Editing an antibody Fv against sponge thioredoxin

The target is thioredoxin, a small redox protein, from the sponge Geodia cydonium. Its sequence is: MVNFLKTKADFDQALKDAGDKLVVIDFTASWCGPCQRIAPKYVEMAKEFPDVIFYKVDVDENDETAEAEKIQAMPTFKFYKSGKALSDYVQGANEAGLREKIKKNK

The starting binder is an antibody Fv: VH: QVQLQESGAGLVKPSETLSLTCGVAGGTINLRIFSWIRQPPGKGLEWIGEIIGPETTNYNPSLKSRVTISVDTSKSQFSLKLSSVTAADTAVYYCARARVTRGGSKVFQYWGQGTLVTVSS VL: DIQMTQSPSILSASVGDRVTITCRASQSIKYGVAWYQQKPGKAPTLVIYDNNKLQSGVPSRFSGTESGTEFTLTISSLQPDDFATYYCQQSSRTSYTFGQGTKLEIK

Here is the predicted structure of the unmutated complex.
Amino acid sequence: MVNFLKTKADFDQALKDAGDKLVVIDFTASWCGPCQRIAPKYVEMAKEFPDVIFYKVDVDENDETAEAEKIQAMPTFKFYKSGKALSDYVQGANEAGLREKIKKNK
Amino acid sequence: QVQLQESGAGLVKPSETLSLTCGVAGGTINLRIFSWIRQPPGKGLEWIGEIIGPETTNYNPSLKSRVTISVDTSKSQFSLKLSSVTAADTAVYYCARARVTRGGSKVFQYWGQGTLVTVSS
Amino acid sequence: DIQMTQSPSILSASVGDRVTITCRASQSIKYGVAWYQQKPGKAPTLVIYDNNKLQSGVPSRFSGTESGTEFTLTISSLQPDDFATYYCQQSSRTSYTFGQGTKLEIK
């Protein structure tokens, strides 16, 4: 199971706790069809890449984080290392693209 | 910080179209749920309709034949048109942004300040 | 169509009182009820969502309950800032319905 970061503070702390490991964050919403369709595959990826840290942010529950991270489409997968966002990201329910970016940045 | 502000004419003649715009600042307009809600002076709240993202609309069945809600993402605005107005349409009009709770309900977390529209000859 | 009927329409109370406002749905509803507070000349503000969840920043003296089609908002010890009009609201996937309001005024 992949945990939700419920607040901006939780988001910031999670990035801090990760050190130099790759963190993947799925920005999602319960009413977003494509988001819900890829969700099982995201859980599979979390098992496939045990050296990568996976989280979710619900844009309704954690509005502050979604706005600060400038989320413009859903789902959006952003990547972080050492507390900083990487330039790579994935927009849309693109399973293959997501796996590729995880392998590239891990 | 998300801020919503209504704008438009405060006086509309009977049988004409009421037209309002809500500007959205401090947040995205795409992939959010926006509504128009009205309140006649001294009376309760009535939901008019919503737009979910740029294309999906749902309207109050009692108003549906007269209501159009649209979004202009380039201007960060969404709009209300209410046709064939009468004195019964005199109200304070609010725009609002909804959130979907963990329980699945939709609630209005952010509201504009409201703008009074009077329907009078 | 689901109707939400609030009672009472007007409630007179004193600071320190425990007050309860009731909202009844005309039929079973799938999702929880929200409660809003509105002061004169201002937009409503969210108080309770999902029947009994407290919105961030709302004092803990506010609480809500659900039993079948009956929903309540309770203020355990009324403060001067609590005199306002209160609305319940239900939602479905495609619509929203408000109760007609309860004006809570000083006795």
């Amino acid at each position: 199971m992949v945990n939700f970061l419920k607040t901006k503070a939780d988001f910031d702390q999670a990035l801090k706790d990760a050190g130099d490991k790759l963190v993947v964050i799925d920005f999602t919403a319960s009413w977003c069809g494509p988001c819900q369709r890829i969700a099982p595959k995201y859980v599979e990826m979390a098992k496939e890449f045990p050296d990568v840290i996976f989280y979710k942010v619900d844009v309704d529950e954690n509005d502050e984080t979604a706005e600060a991270e400038k989320i413009q489409a859903m789902p959006t997968f952003k990547f972080y290392k050492s507390g900083k966002a990487l330039s790579d990201y994935v927009q849309g329910a693109n399973e293959a693209g997501l796996r590729e970016k995880i392998k590239k940045n891990k | 910080q998300v801020q919503l502000q209504e704008s438009g004419a405060g006086l509309v003649k009977p049988s004409e179209t009421l037209s309002l715009t809500c500007g959205v600042a401090g947040g995205t307009i795409n992939l959010r749920i926006f509504s128009w809600i009205r309140q006649p002076p001294g009376k309760g709240l009535e939901w008019i309709g919503e737009i979910i993202g740029p294309e999906t609309t749902n309207y109050n069945p009692s108003l549906k034949s007269r209501v159009t809600i649209s979004v202009d993402t380039s201007k960060s605005q969404f709009s209300l048109k209410l046709s064939s107005v009468t004195a019964a349409d005199t109200a304070v009009y609010y725009c609002a942004r909804a959130r979907v709770t963990r329980g699945g309900s939709k609630v209005f977390q952010y509201w504009g300040q409201g703008t009074l529209v009077t329907v009078s000859s | 169509d689901i109707q939400m009927t609030q009672s009472p329409s007007i409630l007179s109370a004193s600071v320190g009182d425990r007050v309860t406002i009731t909202c009844r749905a005309s039929q079973s509803i799938k999702y929880g009820v929200a409660w809003y507070q509105q002061k004169p000349g201002k937009a409503p503000t969210l108080v309770i969502y999902d029947n009994n969840k407290l919105q961030s920043g709302v004092p803990s003296r506010f609480s809500g309950t659900e039993s079948g089609t009956e929903f309540t908002l309770t203020i355990s010890s009324l403060q001067p800032d609590d005199f306002a009009t209160y609305y319940c609201q239900q939602s479905s996937r495609t619509s929203y319905t408000f109760g007609q309001g309860t004006k809570l005024e000083i006795k």

Binder residues carry H: for the heavy chain or L: for the light chain, and target residues have no prefix. Numbering is sequential along each chain, with no antibody scheme applied.

The site combines nonpolar Trp31, Val59 and the loop from Ile71 to Met74 with acidic Asp60, Glu61, Asp63 and Glu67, the last two on a helix. All structures and outcomes here are computed, and none is measured. Each step edits the best design so far, called the reference.

Step 1 is H:Y110E in CDR-H3, where the tyrosine hydrogen-bonds to Asp63. Predicted affinity decreases. The variant cannot be placed reliably on the target, so repulsion between the glutamate and Asp63 is only a plausible explanation.

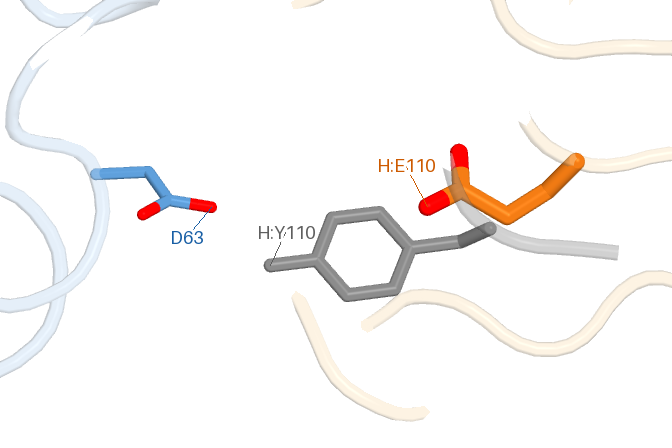
H:Y110E beside Asp63, with the old side chain gray, the new one orange and the target blue. In every panel, a dashed line is a polar contact in that particular model; the discussion ignores those that don't recur across predictions.

Step 2 is H:R32Y in CDR-H1. The arginine forms salt bridges with Asp63 and Glu67 and a hydrogen bond to the Val59 backbone. Predicted affinity increases greatly, and this variant becomes the reference. The tyrosine lies against Val59, Asp63 and Glu67 and hydrogen-bonds to Glu67. H:Leu31 gains contact with Ile71 and the H:Val100 backbone bonds to Asp60, although H:Arg97 loses its salt bridge to Glu67. Despite the surrounding acids, this spot seems to reward a ring's broad packing more than a complementary charge.

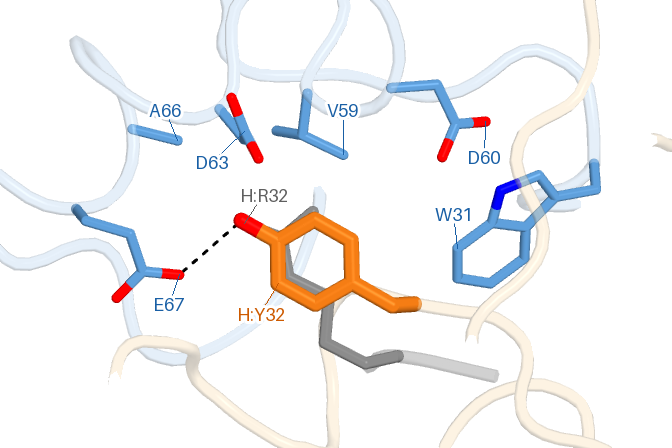
H:R32Y with Val59, Asp63, Glu67 and their neighbors.

Step 3 combines H:G27K + H:I33V + H:R102H. In CDR-H1, the glycine grazes Glu67 and the isoleucine rests on Trp31. The CDR-H3 arginine pairs with Glu61 but sits against the positive Lys6. The predicted effect is negative. The lysine reaches Gln72, the valine stays on Trp31, and the histidine hydrogen-bonds to Glu61. Losing the salt bridge may contribute, as may lost hydrogen bonds to Glu67 and Asp60, but no single edit can be blamed.

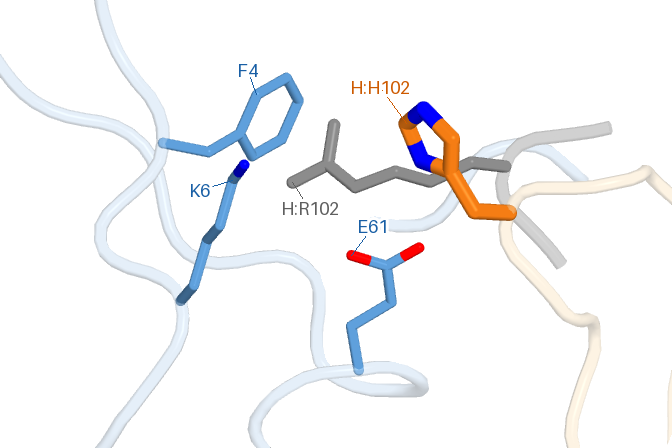
H:R102H with Phe4, Lys6 and Glu61.

Step 4 makes H:Y110D, replacing a tyrosine that only brushes Asp63 in this reference. Predicted affinity decreases sharply. The aspartate puts negative charge beside Asp63, and both H:Thr28 and H:Tyr32 lose a hydrogen bond to Glu67. Repulsion probably adds to the cost of removing the ring.

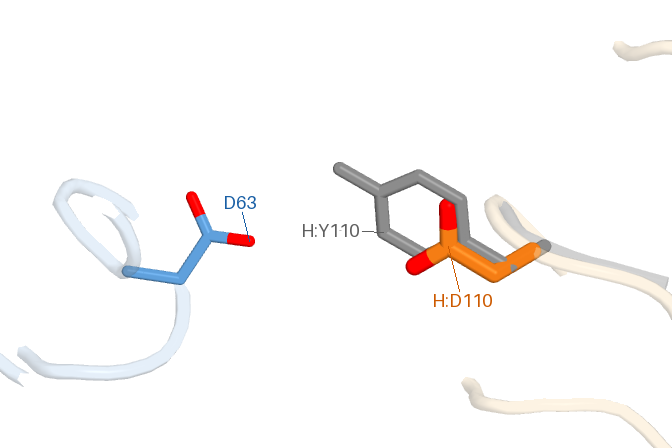
H:Y110D beside Asp63.

Step 5 tries H:G27D at the glycine that skims Glu67. Its predicted effect is negative. The aspartate meets Gln72 and new backbone hydrogen bonds appear elsewhere, but H:Thr28 and H:Tyr32 again lose bonds to Glu67. The same losses accompany lysine here in step 3, suggesting that a side chain of either charge shifts the loop.

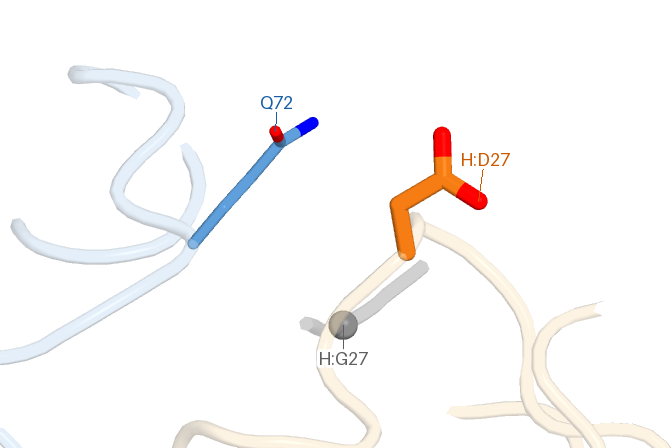
H:G27D near Gln72, with the old binder laid onto the new pose.

Step 6 is H:T28S + H:L31Q + H:I33N, all in CDR-H1. The threonine hydrogen-bonds to Glu67 and touches Gln72, the leucine lies on Ile71, Ala73 and Met74, and the isoleucine meets Trp31. The predicted effect is strongly negative. No dependable bound arrangement emerges. Making two nonpolar contact residues polar is a likely cause, though the edits cannot be separated.

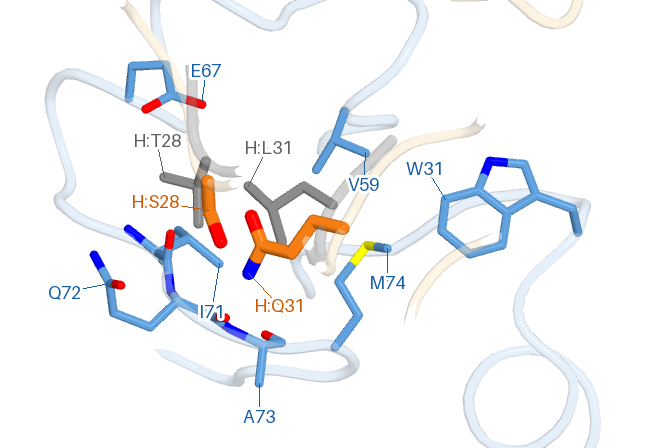
H:T28S + H:L31Q near Glu67 and Ile71 to Met74, with the variant laid onto the reference pose.

Step 7 makes H:N30S in CDR-H1, where the asparagine has only glancing contact with Trp31, Gln72 and Met74. Predicted affinity is essentially unchanged, and the reference stays. The serine hydrogen-bonds to the Gln72 backbone, perhaps gaining little because that bond replaces one to water.

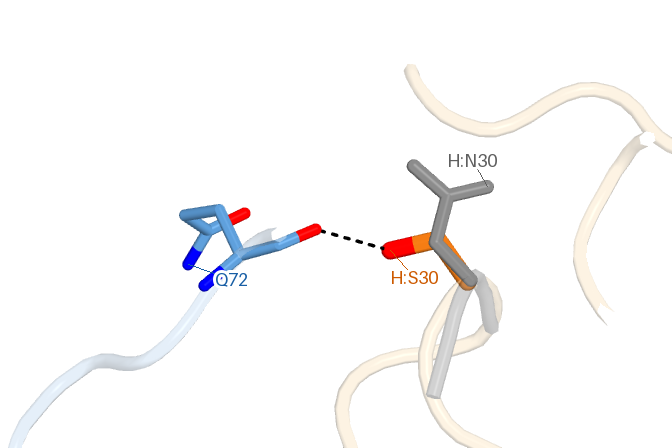
H:N30S beside Gln72.

Step 8 is H:Y110K, again at the tyrosine bordering Asp63. A large decrease in predicted affinity follows. The lysine finds no lasting partner, and the H:Val100 backbone bond to Asp60 disappears. Since both charges do poorly, repulsion cannot be the whole story here. The tyrosine may help support the shape of CDR-H3.

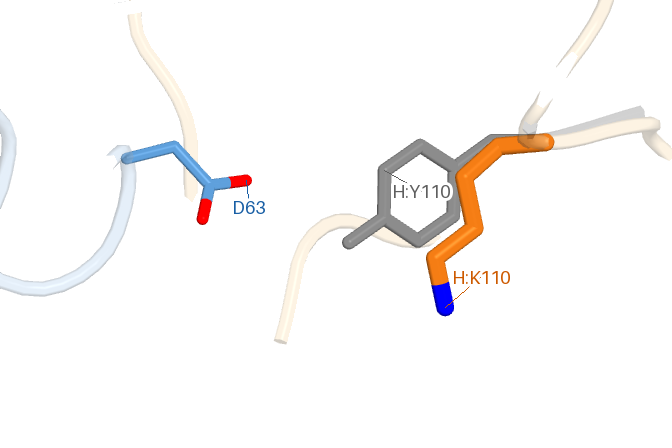
H:Y110K with Asp63.

Step 9 combines H:L31I + H:F108L + L:S92D. The leucine contacts Ile71, Ala73 and Met74, while the other two residues, in CDR-H3 and CDR-L3, have no stable contact with the target. Predicted affinity increases, and all three edits enter the reference. H:Ile31 keeps the leucine's partners and adds Val59 and Gln72, while the other new residues remain off the interface. Isoleucine branches closer to the backbone and may fit this patch better, but indirect help from its companions cannot be excluded.

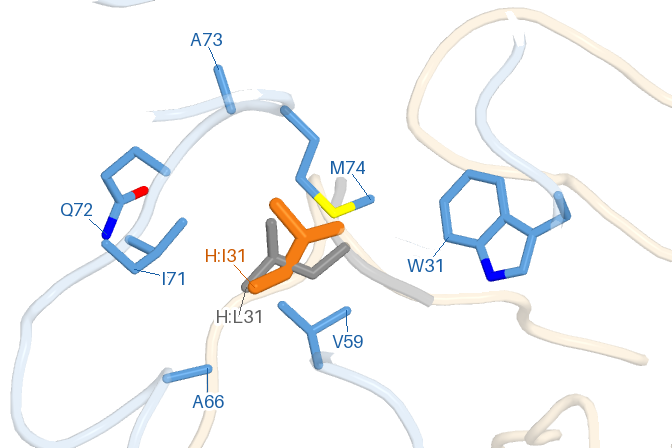
H:L31I with Trp31, Val59, Ala66 and Ile71 to Met74.

Step 10 is H:Y32R + H:G53N + H:Q109K. The tyrosine covers Val59, Asp63 and Glu67, the CDR-H2 glycine just reaches Trp31, and the CDR-H3 glutamine has no regular target partner. The predicted effect is negative. The arginine forms salt bridges with Asp60 and Glu67, the lysine forms one with Asp63, and the asparagine hardly meets Trp31. In line with step 2, charge pairs apparently fail to replace the ring's packing.

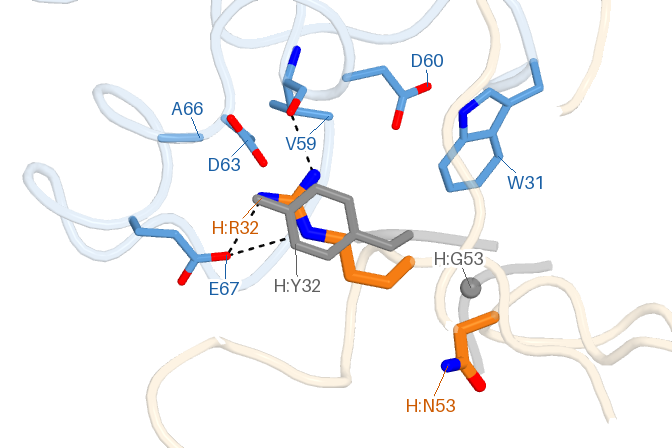
H:Y32R + H:G53N with target residues including Trp31, Asp60, Asp63 and Glu67.

Step 11 tries H:I33M at the isoleucine resting on Trp31. Predicted affinity decreases. Methionine still touches Trp31, and H:Asn30 gains a hydrogen bond to Gln72, so the contacts do not explain the result. A more flexible side chain may cost more to hold in place.

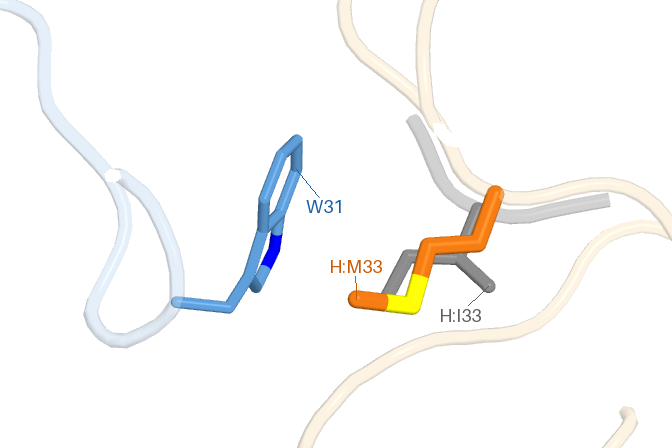
H:I33M beside Trp31.

Step 12 makes H:Y32F + H:F34W + H:P54I. Of the old residues, only the tyrosine engages the target, through its packing and its hydrogen bond to Glu67. The predicted effect is about neutral, so none of the edits is kept. Phenylalanine retains Val59 and Asp63 but loses Glu67, and the other new residues stay clear of the target. The ring may matter more than its hydroxyl, although new contacts from H:Asn30 to Gln72 and H:Arg97 to Asp63 could mask a loss.

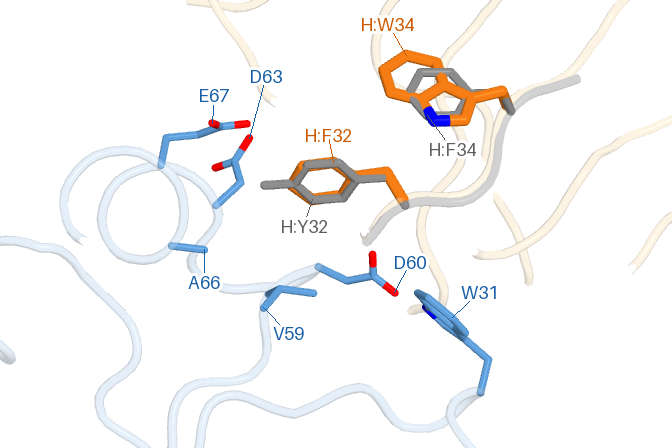
H:Y32F + H:F34W with Val59, Asp63, Glu67 and nearby target residues.

Step 13 is H:P54G, at a CDR-H2 proline with no persistent target contact. The predicted effect is positive, and the edit joins the reference. Glycine makes no stable contact either, and H:Asn30 loses a bond to the Gln72 backbone, so the contacts leave the gain unexplained. Glycine may let the loop adopt a shape that neither proline nor the isoleucine of step 12 easily allows.

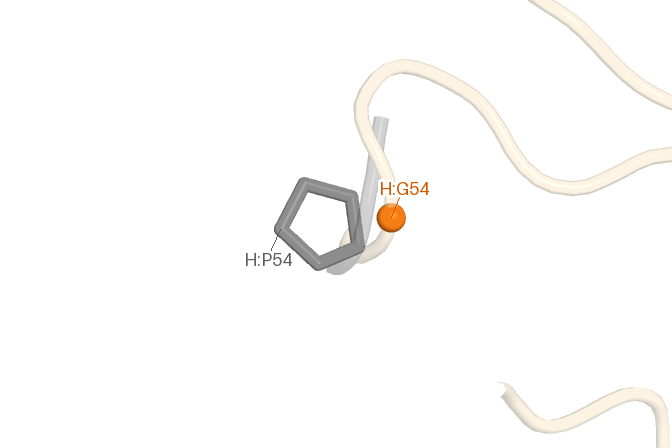
H:P54G, with no target residue close enough to draw.

Step 14 combines H:I31R + H:I52T + H:Y110M. H:Ile31 spans Val59 and Ile71 to Met74, H:Ile52 in CDR-H2 leans on Trp31, and the tyrosine hydrogen-bonds to Asp63. Predicted affinity decreases steeply. The arginine pairs with Asp63, bonds to the Ile71 backbone and touches Met74. The threonine stays on Trp31, but the methionine loses hold of Asp63. H:Tyr32 also loses its packing, possibly displaced by the long arginine next door, though any of the edits may contribute.

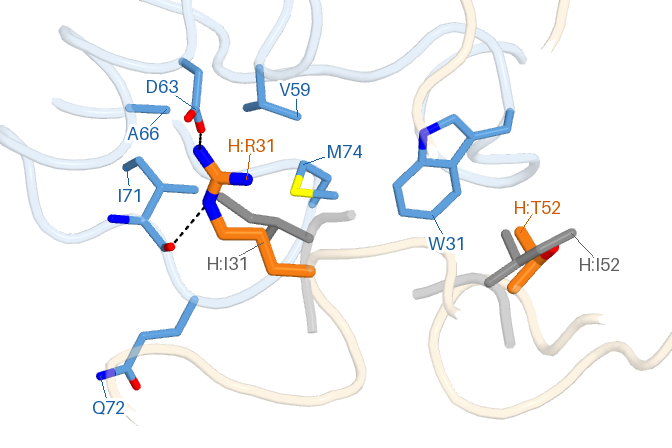
H:I31R + H:I52T with target residues including Trp31, Asp63, Ile71 and Met74.

Step 15 makes L:Y31I in CDR-L1, where the tyrosine does not consistently touch the target. Predicted affinity holds about level, and the reference is retained. The isoleucine is equally uninvolved, as might be expected when the heavy chain supplies the interface.

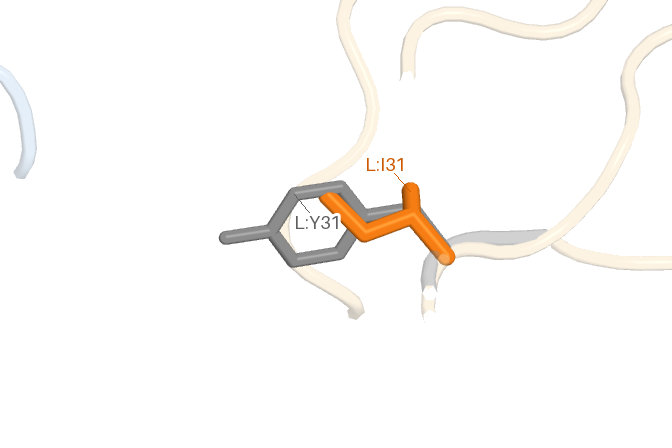
L:Y31I, with no target residue near enough to show.

Step 16 is H:Y32R + H:Q109K + L:T94N. The tyrosine sits on Val59, Asp63 and Glu67, while the glutamine and the CDR-L3 threonine lie outside the interface. Predicted affinity decreases. The arginine bonds to the Val59 backbone and pairs with Asp63 and Glu67, and the other new residues find no stable partner. Loss of the ring is the likeliest cause, since step 2 isolates the opposite exchange.

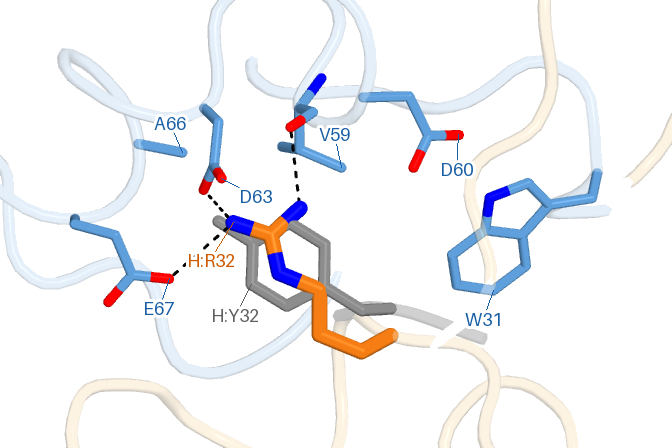
H:Y32R with Val59, Asp63, Glu67 and their neighbors.

The best design is the reference from step 13, carrying H:L31I + H:R32Y + H:P54G + H:F108L + L:S92D. Its predicted affinity is far above that of the start, and its interface is modelled with confidence. Its sequence is: VH: QVQLQESGAGLVKPSETLSLTCGVAGGTINIYIFSWIRQPPGKGLEWIGEIIGGETTNYNPSLKSRVTISVDTSKSQFSLKLSSVTAADTAVYYCARARVTRGGSKVLQYWGQGTLVTVSS VL: DIQMTQSPSILSASVGDRVTITCRASQSIKYGVAWYQQKPGKAPTLVIYDNNKLQSGVPSRFSGTESGTEFTLTISSLQPDDFATYYCQQSDRTSYTFGQGTKLEIK

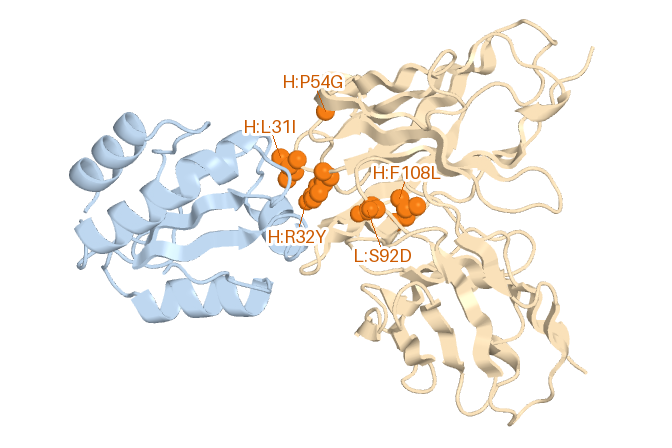
The final complex, with the target pale blue, the binder pale orange and side chains that differ from the start as orange spheres.

Against this site, the predictions favor a heavy-chain interface built on close packing. They prefer an aromatic ring at H:32, lying across Val59 and the acidic helix, and a branched nonpolar residue such as H:Ile31 against the loop from Ile71 to Met74. H:Ile33, H:Ile52 and H:Val100 cover Trp31. CDR-H3 meets the acids, with H:Arg97 and H:Tyr110 at Asp63, H:Arg99 at Asp60 and H:Arg102 at Glu61. Glycine is favored at H:27 and H:54, perhaps for loop shape.

The predictions argue against either charge at H:110, arginine at H:32, methionine at H:33, and combinations that make the nonpolar contact residues polar. Although the site is acidic, extra salt bridges do not raise predicted affinity in these variants when they come at the expense of packing.